# Reading a minibinder's interface with riboflavin kinase

The target is riboflavin kinase from Betaproteobacteria, possibly a single domain of the protein.

Target sequence: MTPLAMPVEGTVTFGLGEGAGFASLPWLVEQIVAKLGYVPYPGTLNLLMHGENWRLARESMAGATGVAIEPATGFCRAKCFGAELAGGLLATAVVPEVDGYPADKLELLAAVSVRDSLGLHDGDPLRLTLAVV

Starting binder sequence: NSSYLYLYDMPFGGMPDPKQNPEAAEEFNEVLIPIFEDPSLLDDPETKKELDKLFEKFPDYKEPMEQLLDAIKANQ

Computed backbone of the complex, before any changes:
Amino acid sequence: MTPLAMPVEGTVTFGLGEGAGFASLPWLVEQIVAKLGYVPYPGTLNLLMHGENWRLARESMAGATGVAIEPATGFCRAKCFGAELAGGLLATAVVPEVDGYPADKLELLAAVSVRDSLGLHDGDPLRLTLAVV
Amino acid sequence: NSSYLYLYDMPFGGMPDPKQNPEAAEEFNEVLIPIFEDPSLLDDPETKKELDKLFEKFPDYKEPMEQLLDAIKANQ
Repeated sequence: MTPLAMPVEGTVTFGLGEGAGFASLPWLVEQIVAKLGYVPYPGTLNLLMHGENWRLARESMAGATGVAIEPATGFCRAKCFGAELAGGLLATAVVPEVDGYPADKLELLAAVSVRDSLGLHDGDPLRLTLAVV
Repeated sequence: NSSYLYLYDMPFGGMPDPKQNPEAAEEFNEVLIPIFEDPSLLDDPETKKELDKLFEKFPDYKEPMEQLLDAIKANQ
């Protein structure tokens, strides 16, 4: 099965998941390690996505299987897709399966701080390629 | 409007599923967002009283929520 490579662009923005330690939840860390093969940096990079390419990628991801993340009881499922950033930095796009999650929001996990590794600040543009399967 | 801002900024993994309990999702998110912004609120007596009221009202959420709050605290 060959992933569909989908280039998209967003703007780095503030998001509560960056500093709140969500990527350190034991049930999440265990699944990222087991299913994706890395220990996540304990925070997401948050993007405000825009443009036609994002609209198409969002529709494609909604219909795709991805890699499922099973939540604690009472919380929402998410599914994950590969992402490639500048310089070949690999990340994971995490897409919650919950009504009301903003349509233009995208959170990235990685083994490192994406913000620090790429020298990013809020308002900076960021291009990436999603691997939708 | 701070309600609008909170909806826009909600992190994945910390969102109780409104399909399972829309009232719990709304009420916990209102308490959680300030904690995500300032984890030192986990030591604040007023915040603890609000959490205890929600755990009494929604007892099935206590254990999974405490796990989330412990993770937040451990990363500070």

Every structure and binding outcome described here is a computed prediction, not a measurement.

## 1. Leu5→Glu and Gln67→Glu

This variant combines Leu5→Glu with Gln67→Glu, and computed binding goes up relative to the starting design. Position 5, in the binder's first helix, has no lasting contact with the target as either residue. In helix 5, Gln67 only grazes the target's Leu25, Pro26 and Trp27, whereas Glu67 settles against Leu25 and Pro26. That closer fit may help, although the two replacements cannot be credited separately. Both enter the working design.

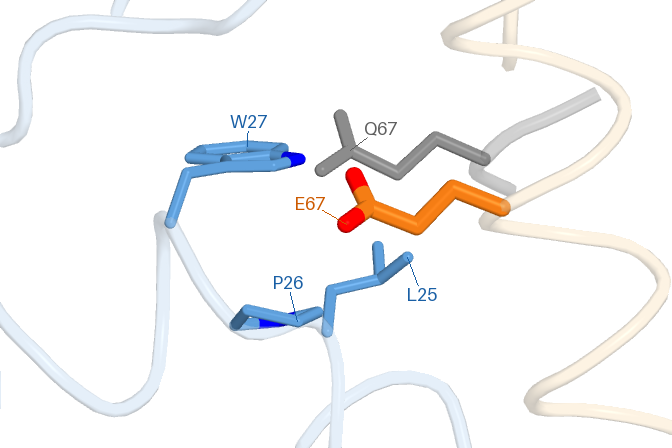
Gln67→Glu beside the target's Leu25, Pro26 and Trp27, with the old side chain in gray, the new one in orange and target residues in blue. In every panel, a dashed line is a polar contact in that particular model; the text goes by what most predictions agree on, which may be fewer bonds.

## 2. Pro11→Arg and Glu67→Met

Together, Pro11→Arg and Glu67→Met are predicted to be very harmful. In the working design, Pro11 sits in a binder loop against the target's Leu16, Gly17 and Phe22, while Glu67 rests on the target's Leu25 and Pro26. The variant has no reliable pose from which to read new contacts. Exchanging a compact, rigid ring for a long, charged chain could unsettle the loop, but Met67 may share the blame. Neither is kept.

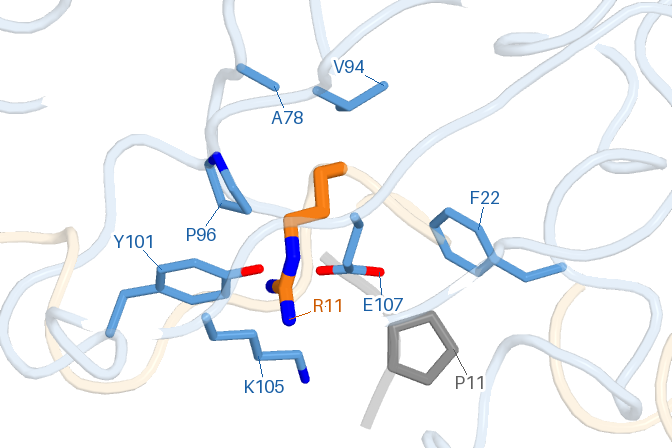
Pro11→Arg, laid onto the earlier design's pose, near the target's Phe22, Val94, Pro96, Lys105 and Glu107.

## 3. Ser2→Asn and Phe36→Leu

With Ser2→Asn and Phe36→Leu, computed binding rises sharply. Binder position 2 has no steady contact before or after. In helix 2, Phe36 lies against the target's Leu16 and Ala20, and the smaller Leu36 meets Leu16 and Phe22.

Other binder residues adjust too. Asp9 forms a salt bridge with the target's Lys105, Pro11 trades the target's Gly17 for Gly19, and Phe12 reaches the target's Ala23. Tyr8 gives up packing on the target's Pro102 and a backbone hydrogen bond to Lys105. Leucine may let the neighbouring loop seat better while keeping the patch hydrophobic, though its effect is not isolated. Both replacements are carried forward.

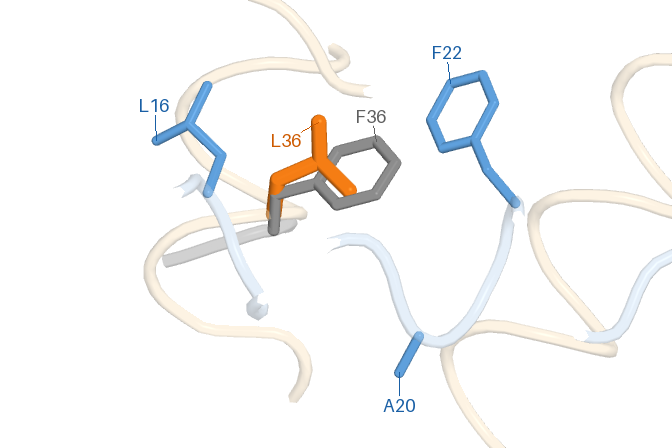
Phe36→Leu with the target's Leu16, Ala20 and Phe22.

## 4. Phe12→Asn and Asn75→Thr

Pairing Phe12→Asn with Asn75→Thr sends computed binding steeply down. The binder's loop residue Phe12 nestles among the target's Phe22, Ala23, Leu28, Thr44 and Val94, and its backbone hydrogen-bonds to Glu107. Asn12 keeps none of this and touches the target's Trp27 instead. In helix 5, Thr75 lies on the target's Ala20 and Gly21 but lacks Asn75's hydrogen bond to Ser24.

The whole pose shifts. A small polar amide is probably a poor filling for a largely hydrophobic pocket, and the missing hydrogen bond may add to the cost. The working design is unchanged.

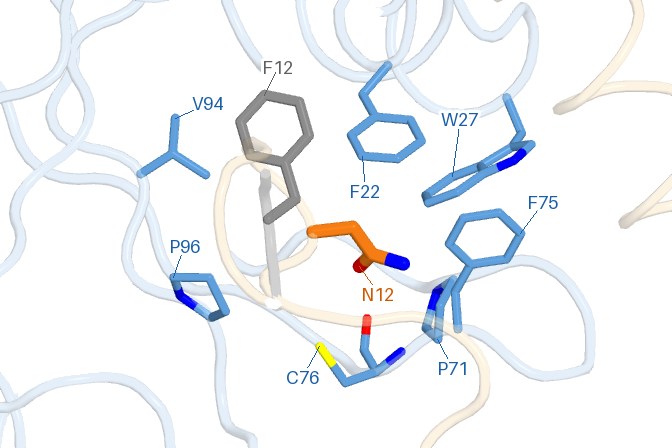
Phe12→Asn with target residues including Phe22, Trp27, Val94 and Pro96.

## 5. Glu50→Lys

Glu50→Lys, made alone, is predicted to be helpful. This position in the binder's helix 4 makes no sustained contact with the target in either form, so the contacts do not explain the gain. Reversing a charge could affect the binder's own stability or its longer-range electrostatics, but that is conjecture. Lys50 joins the working design.

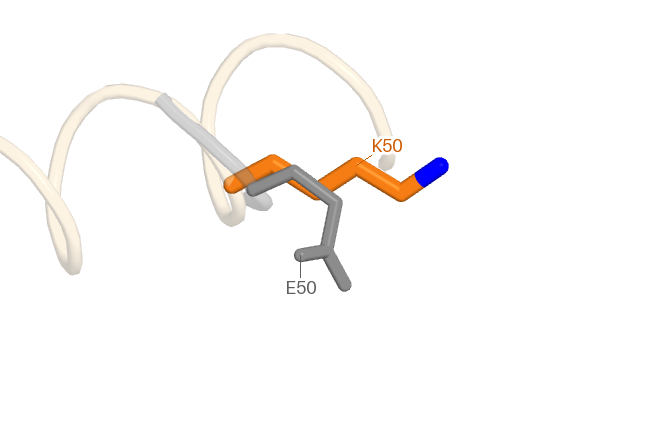
Glu50→Lys, with no target residue close enough to be drawn.

## 6. Met10→Leu and Asn29→Thr

Computed binding falls a long way when Met10→Leu accompanies Asn29→Thr. The binder's loop residue Met10 leans on the target's Phe22 and makes a backbone hydrogen bond to Lys105. Leu10 keeps the packing but loses the bond. Position 29, in binder helix 2, has no steady contact either way.

Nearby, the binder's Asp9 gains contacts with the target's Gly15, Leu16 and Gly17, but Pro11 leaves the target's Gly19 and Phe12 leaves its Phe22 and Ala23. A branched side chain may nudge the loop out of place, though Thr29 could also contribute. Both are dropped.

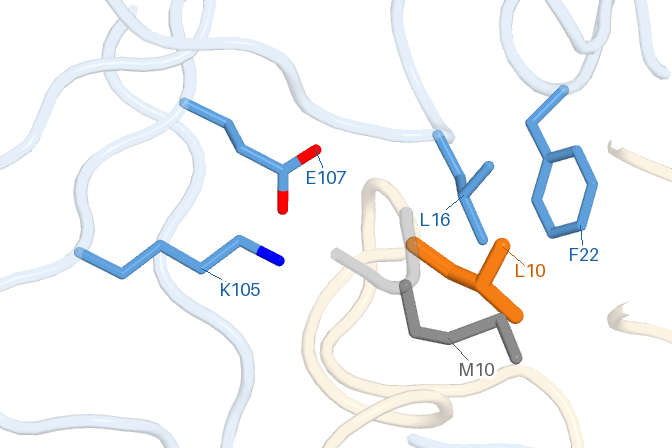
Met10→Leu with the target's Leu16, Phe22, Lys105 and Glu107.

## 7. Phe12→Ile and Asn29→Thr

The combination of Phe12→Ile and Asn29→Thr is predicted to do considerable harm. Of the pocket that Phe12 occupies, Ile12 retains only the target's Leu28 and Val94, and the backbone hydrogen bond to Glu107 disappears. Thr29 again makes no lasting contact, and the binder's Met15 comes away from the target's Gly74 and Phe75. Isoleucine is hydrophobic, but it is short and branches next to the backbone, so it may be unable to span the pocket. The variant is set aside.

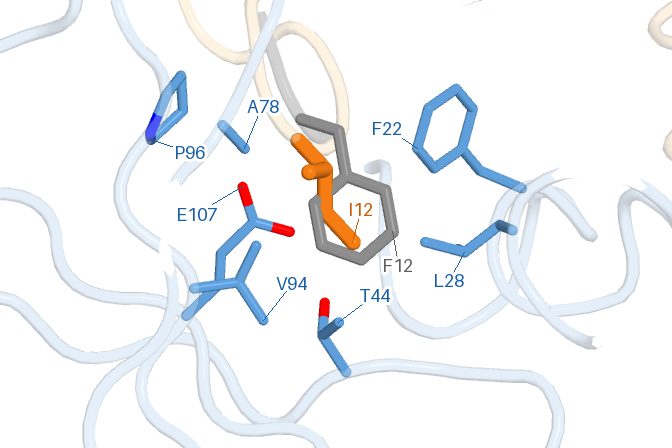
Phe12→Ile among target residues including Phe22, Leu28, Thr44, Val94 and Glu107.

## 8. Phe12→Ile and Glu66→Gln

Here Phe12→Ile comes with Glu66→Gln, and computed binding drops heavily. Ile12 touches the target's Thr44 and Val94 and preserves the backbone hydrogen bond to Glu107, yet misses Phe22, Ala23 and Leu28. Position 66, in binder helix 5, has no steady contact as glutamate or glutamine. The hydrogen bond appears insufficient when the pocket is poorly filled. Neither replacement is adopted.

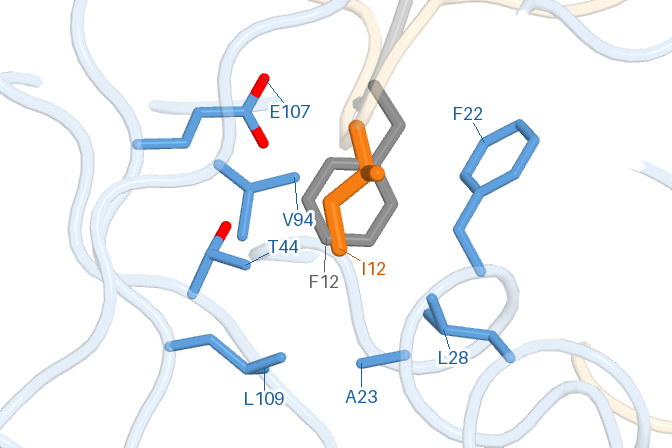
Phe12→Ile with the target's Phe22, Ala23, Leu28, Thr44, Val94, Glu107 and Leu109.

## 9. Phe12→Ile and Asp70→Glu

A variant carrying Phe12→Ile and Asp70→Glu shows a large fall in computed binding. Ile12 meets the target's Thr44, Val94 and Glu107, with the backbone bond intact, but again falls short of Phe22, Ala23 and Leu28. Position 70 in binder helix 5 stays uninvolved. The binder's Pro64 picks up the target's Phe75, while Met15 loses the target's Gly74 and Ile33 loses its Leu16. Isoleucine is the common factor in the recent losses, making it the likelier cause. The working design stands.

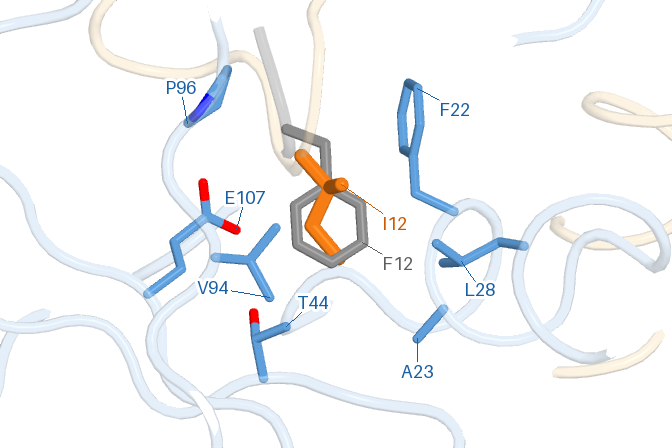
Phe12→Ile near target residues including Phe22, Thr44, Val94, Pro96 and Glu107.

## 10. Phe12→Ile

On its own, Phe12→Ile is predicted to be strongly harmful, so it needs no partner to produce such a loss. Ile12 touches just the target's Leu28 and Val94. The backbone hydrogen bonds from binder positions 10 and 12 to the target's Lys105 and Glu107 both vanish, and a new salt bridge between the binder's Lys19 and the target's Asp99 does not compensate.

Every isoleucine variant misses the target's Phe22 and Ala23, which suggests that reaching this side of the pocket matters. Phe12 stays.

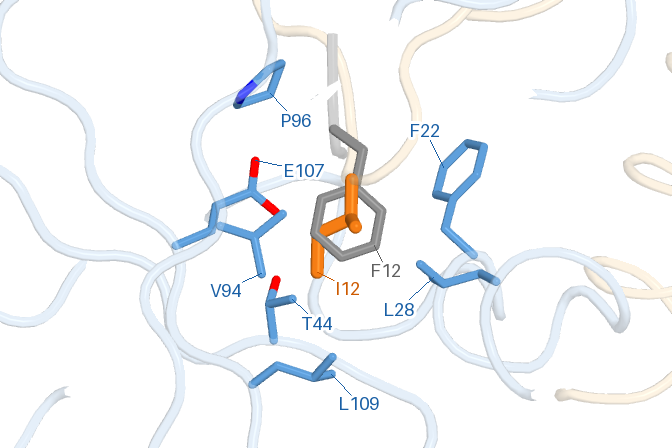
Phe12→Ile with target residues including Phe22, Leu28, Thr44, Val94 and Leu109.

## 11. Met15→Ile

Computed binding goes far down with Met15→Ile. The binder's loop residue Met15 lies across the target's Gly74 and Phe75, whereas Ile15 merely brushes Gly74. The disturbance spreads, with the binder's Phe12 losing the target's Ala23 and Ile33 losing its Leu16. Methionine's slender, flexible chain probably follows this target loop in a way that a shorter, branched one cannot. Met15 is retained.

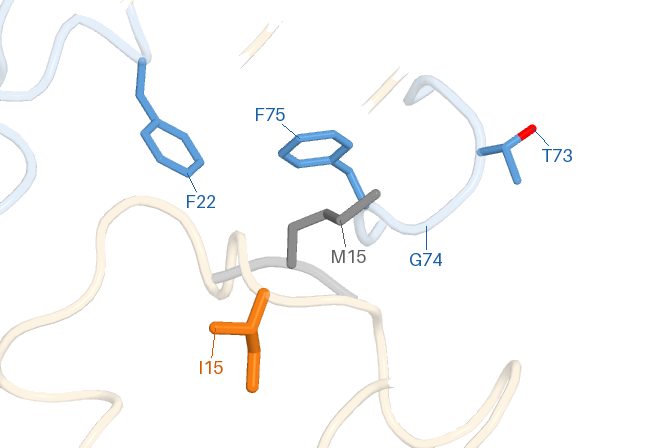
Met15→Ile beside the target's Phe22, Thr73, Gly74 and Phe75.

## 12. Asn29→Thr and Ile33→Val

Asn29→Thr and Ile33→Val, both in binder helix 2, are together predicted to be severely harmful. Ile33 reaches the target's Leu16, but valine, one carbon smaller, makes no stable contact. Position 29 still has none. The binder's Met15 gains packing and a backbone hydrogen bond with the target's Cys76, while Phe12 loses packing on the target's Ala23 and Glu107.

Uncovering Leu16 is a plausible cost. However, Thr29 has appeared only in variants with large predicted losses and never alone, so it cannot be cleared. Neither is kept.

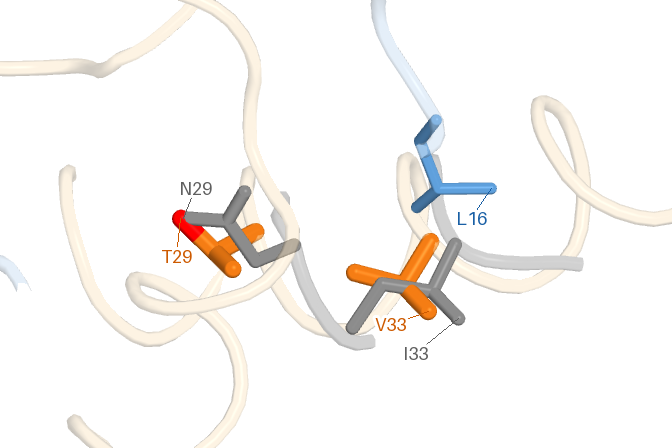
Ile33→Val and Asn29→Thr, shown with the target's Leu16.

## 13. Pro11→Val and Gln20→Thr

Introducing Pro11→Val with Gln20→Thr lowers computed binding drastically. Both are binder loop positions. Pro11 rests on the target's Gly19 and Phe22, and Gln20 hydrogen-bonds to the backbone of the target's Gly74 and Phe75. No dependable pose emerges for the variant. Valine lacks proline's hold on the backbone, and threonine may be too short to make glutamine's bonds, so either could be responsible. The variant is discarded.

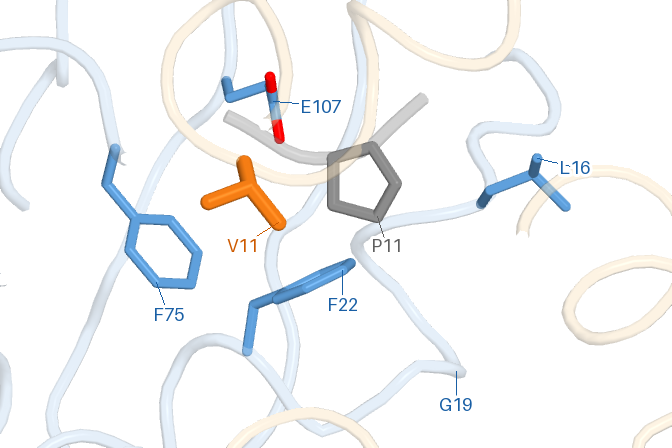
Pro11→Val with the target's Leu16, Gly19, Phe22, Phe75 and Glu107.

## 14. Phe12→Met and Glu66→Gln

The pair Phe12→Met and Glu66→Gln is predicted to be helpful. Like Phe12, Met12 contacts the target's Phe22, Ala23 and Leu28 and makes the backbone hydrogen bond to Glu107. It gives up packing on Thr44, Val94 and Glu107, but reaches Leu109. Gln66 has no steady contact, and the binder's Pro18 lets go of the target's Val98.

This variant differs from variant 8 only in having methionine rather than isoleucine at position 12. The pocket therefore seems to need hydrophobic reach, with an aromatic ring optional. How the gain over the working design divides between Met12 and Gln66 is unknown. Both are carried forward.

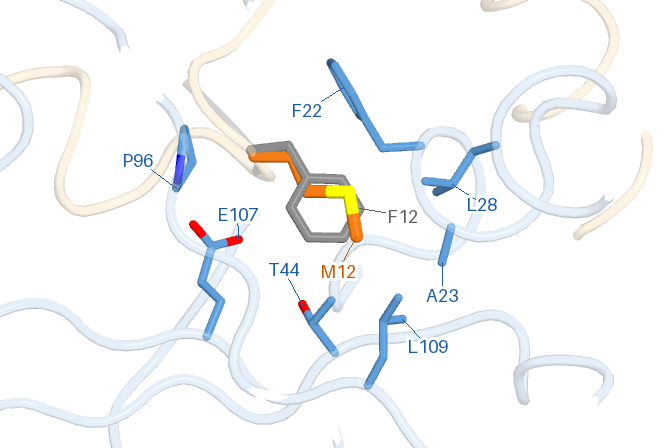
Phe12→Met among target residues including Phe22, Ala23, Leu28, Glu107 and Leu109.

## 15. Tyr8→Lys

Tyr8→Lys causes a steep decline in computed binding. In binder helix 1, Tyr8 fits against the target's Leu48, Pro102 and Asp104, hydrogen-bonds to Asp104, and bonds through its backbone to Lys105. The lysine variant cannot be placed with confidence. Although a positive charge might seem a good partner for aspartate, this site probably depends on tyrosine's broad ring and polar tip together. Tyr8 remains.

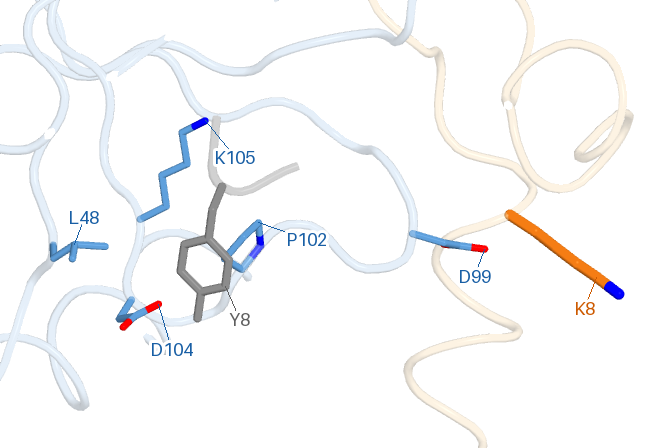
Tyr8→Lys, laid onto the earlier design's pose, with the target's Leu48, Asp99, Pro102, Asp104 and Lys105.

## 16. Pro11→Leu

The single replacement Pro11→Leu is predicted to be highly harmful. Pro11 is tucked against the target's Leu16, Gly19 and Phe22, and with leucine there is no trustworthy pose. Arginine and valine gave the same result, but this time no second replacement clouds the reading. Hydrophobicity alone seems inadequate: proline probably shapes the loop so that binder residues 10 and 12 can engage. The working design keeps it.

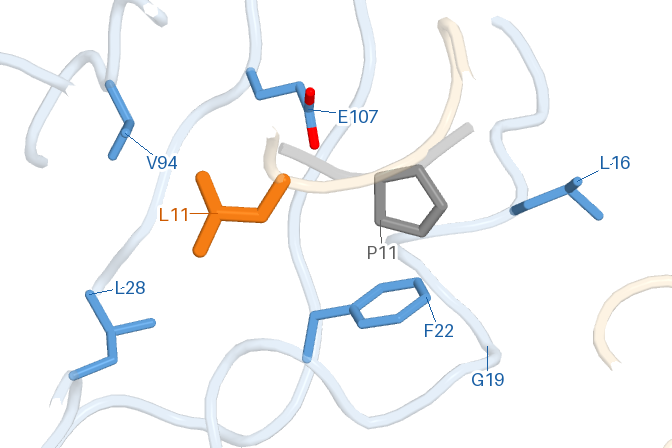
Pro11→Leu near the target's Leu16, Gly19, Phe22, Leu28, Val94 and Glu107.

## 17. Tyr4→Ala and Ala71→Val

When Tyr4→Ala is combined with Ala71→Val, computed binding goes down sharply. Near the binder's N-terminus, Tyr4 covers the target's Asp99 and Gly100, which alanine does not reach. In helix 5, Val71 keeps Ala71's contact with the target's Gly21 and adds Ser24.

Some contacts form elsewhere, including a salt bridge from the binder's Asp9 to the target's Lys105. However, binder Leu7 loses the target's Pro102 and its backbone bond to Lys105, and Tyr8 loses the target's Leu48. Removing the ring may loosen the first helix, though crowding by valine is also possible. Neither is adopted.

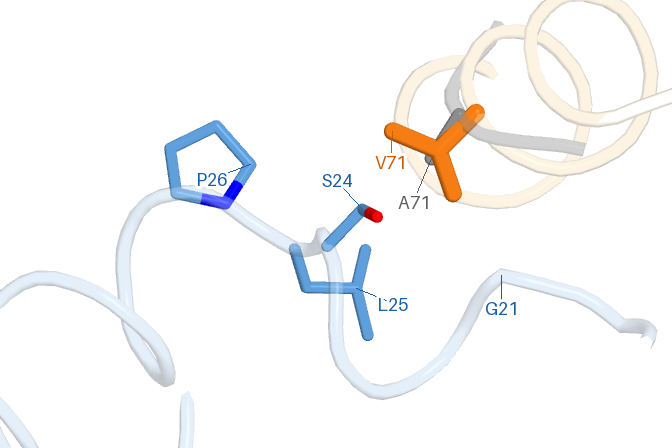
Ala71→Val with the target's Gly21, Ser24, Leu25 and Pro26.

## 18. Met15→Phe and Lys19→Arg

Met15→Phe together with Lys19→Arg is predicted to be very harmful. In the binder loop, Met15 lies on the target's Gly74 and Phe75, while Lys19 only skims the target's Asp99. The variant yields no convincing pose. A rigid ring may fit poorly where branched isoleucine also struggled, consistent with a need for a flexible chain, but Arg19's share is unresolved. Both are left out.

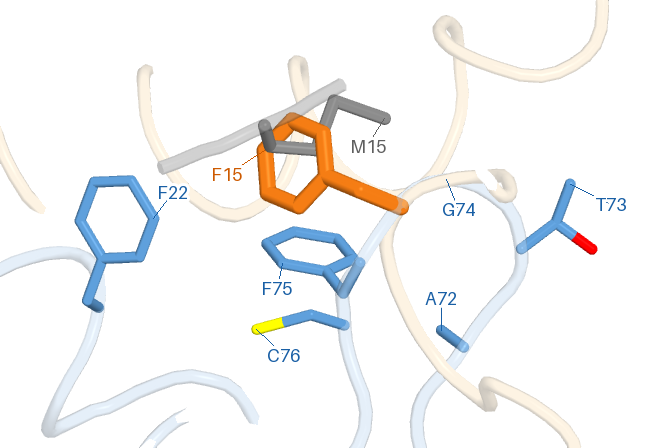
Met15→Phe, laid onto the earlier design's pose, near target residues including Phe22, Thr73, Gly74, Phe75 and Cys76.

## The final design and what the target favors

The best design overall is variant 14, which carries Ser2→Asn, Leu5→Glu, Phe12→Met, Phe36→Leu, Glu50→Lys, Glu66→Gln and Gln67→Glu. Its computed binding is far above that of the start, and its interface is predicted with confidence.

Final binder sequence: NNSYEYLYDMPMGGMPDPKQNPEAAEEFNEVLIPILEDPSLLDDPETKKKLDKLFEKFPDYKEPMQELLDAIKANQ

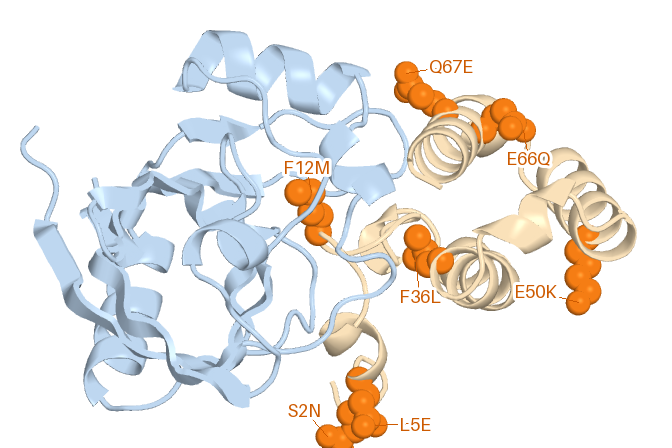
The final complex, with the target in pale blue, the binder in pale orange and the side chains that differ from the start as orange spheres.

The predictions favor an interface built around binder residues 7 to 12, whose backbone hydrogen-bonds to the target's Leu16, Lys105 and Glu107. They favor tyrosine at position 8, against the target's Leu48, Pro102 and Asp104, and proline at 11, against its Leu16, Gly19 and Phe22. Position 12 does best with a long hydrophobic side chain, methionine or phenylalanine, that reaches the target's Phe22, Ala23 and Leu28. Flexible methionine is preferred at 15, over the target's Gly74 and Phe75.

The surrounding evidence comes from paired replacements and is less certain. It favors Ile33 and Leu36 covering the target's Leu16, Glu67 beside its Pro26, and keeping Tyr4, Met10 and Ala71, along with the hydrogen-bonding amides of Gln20 and Asn75.

The predictions argue against replacing the binder's Pro11, putting lysine at 8, using short branched or polar residues at 12, and placing branched or, less certainly, aromatic residues at 15. Across these positions, reach and shape appear to matter as much as hydrophobicity.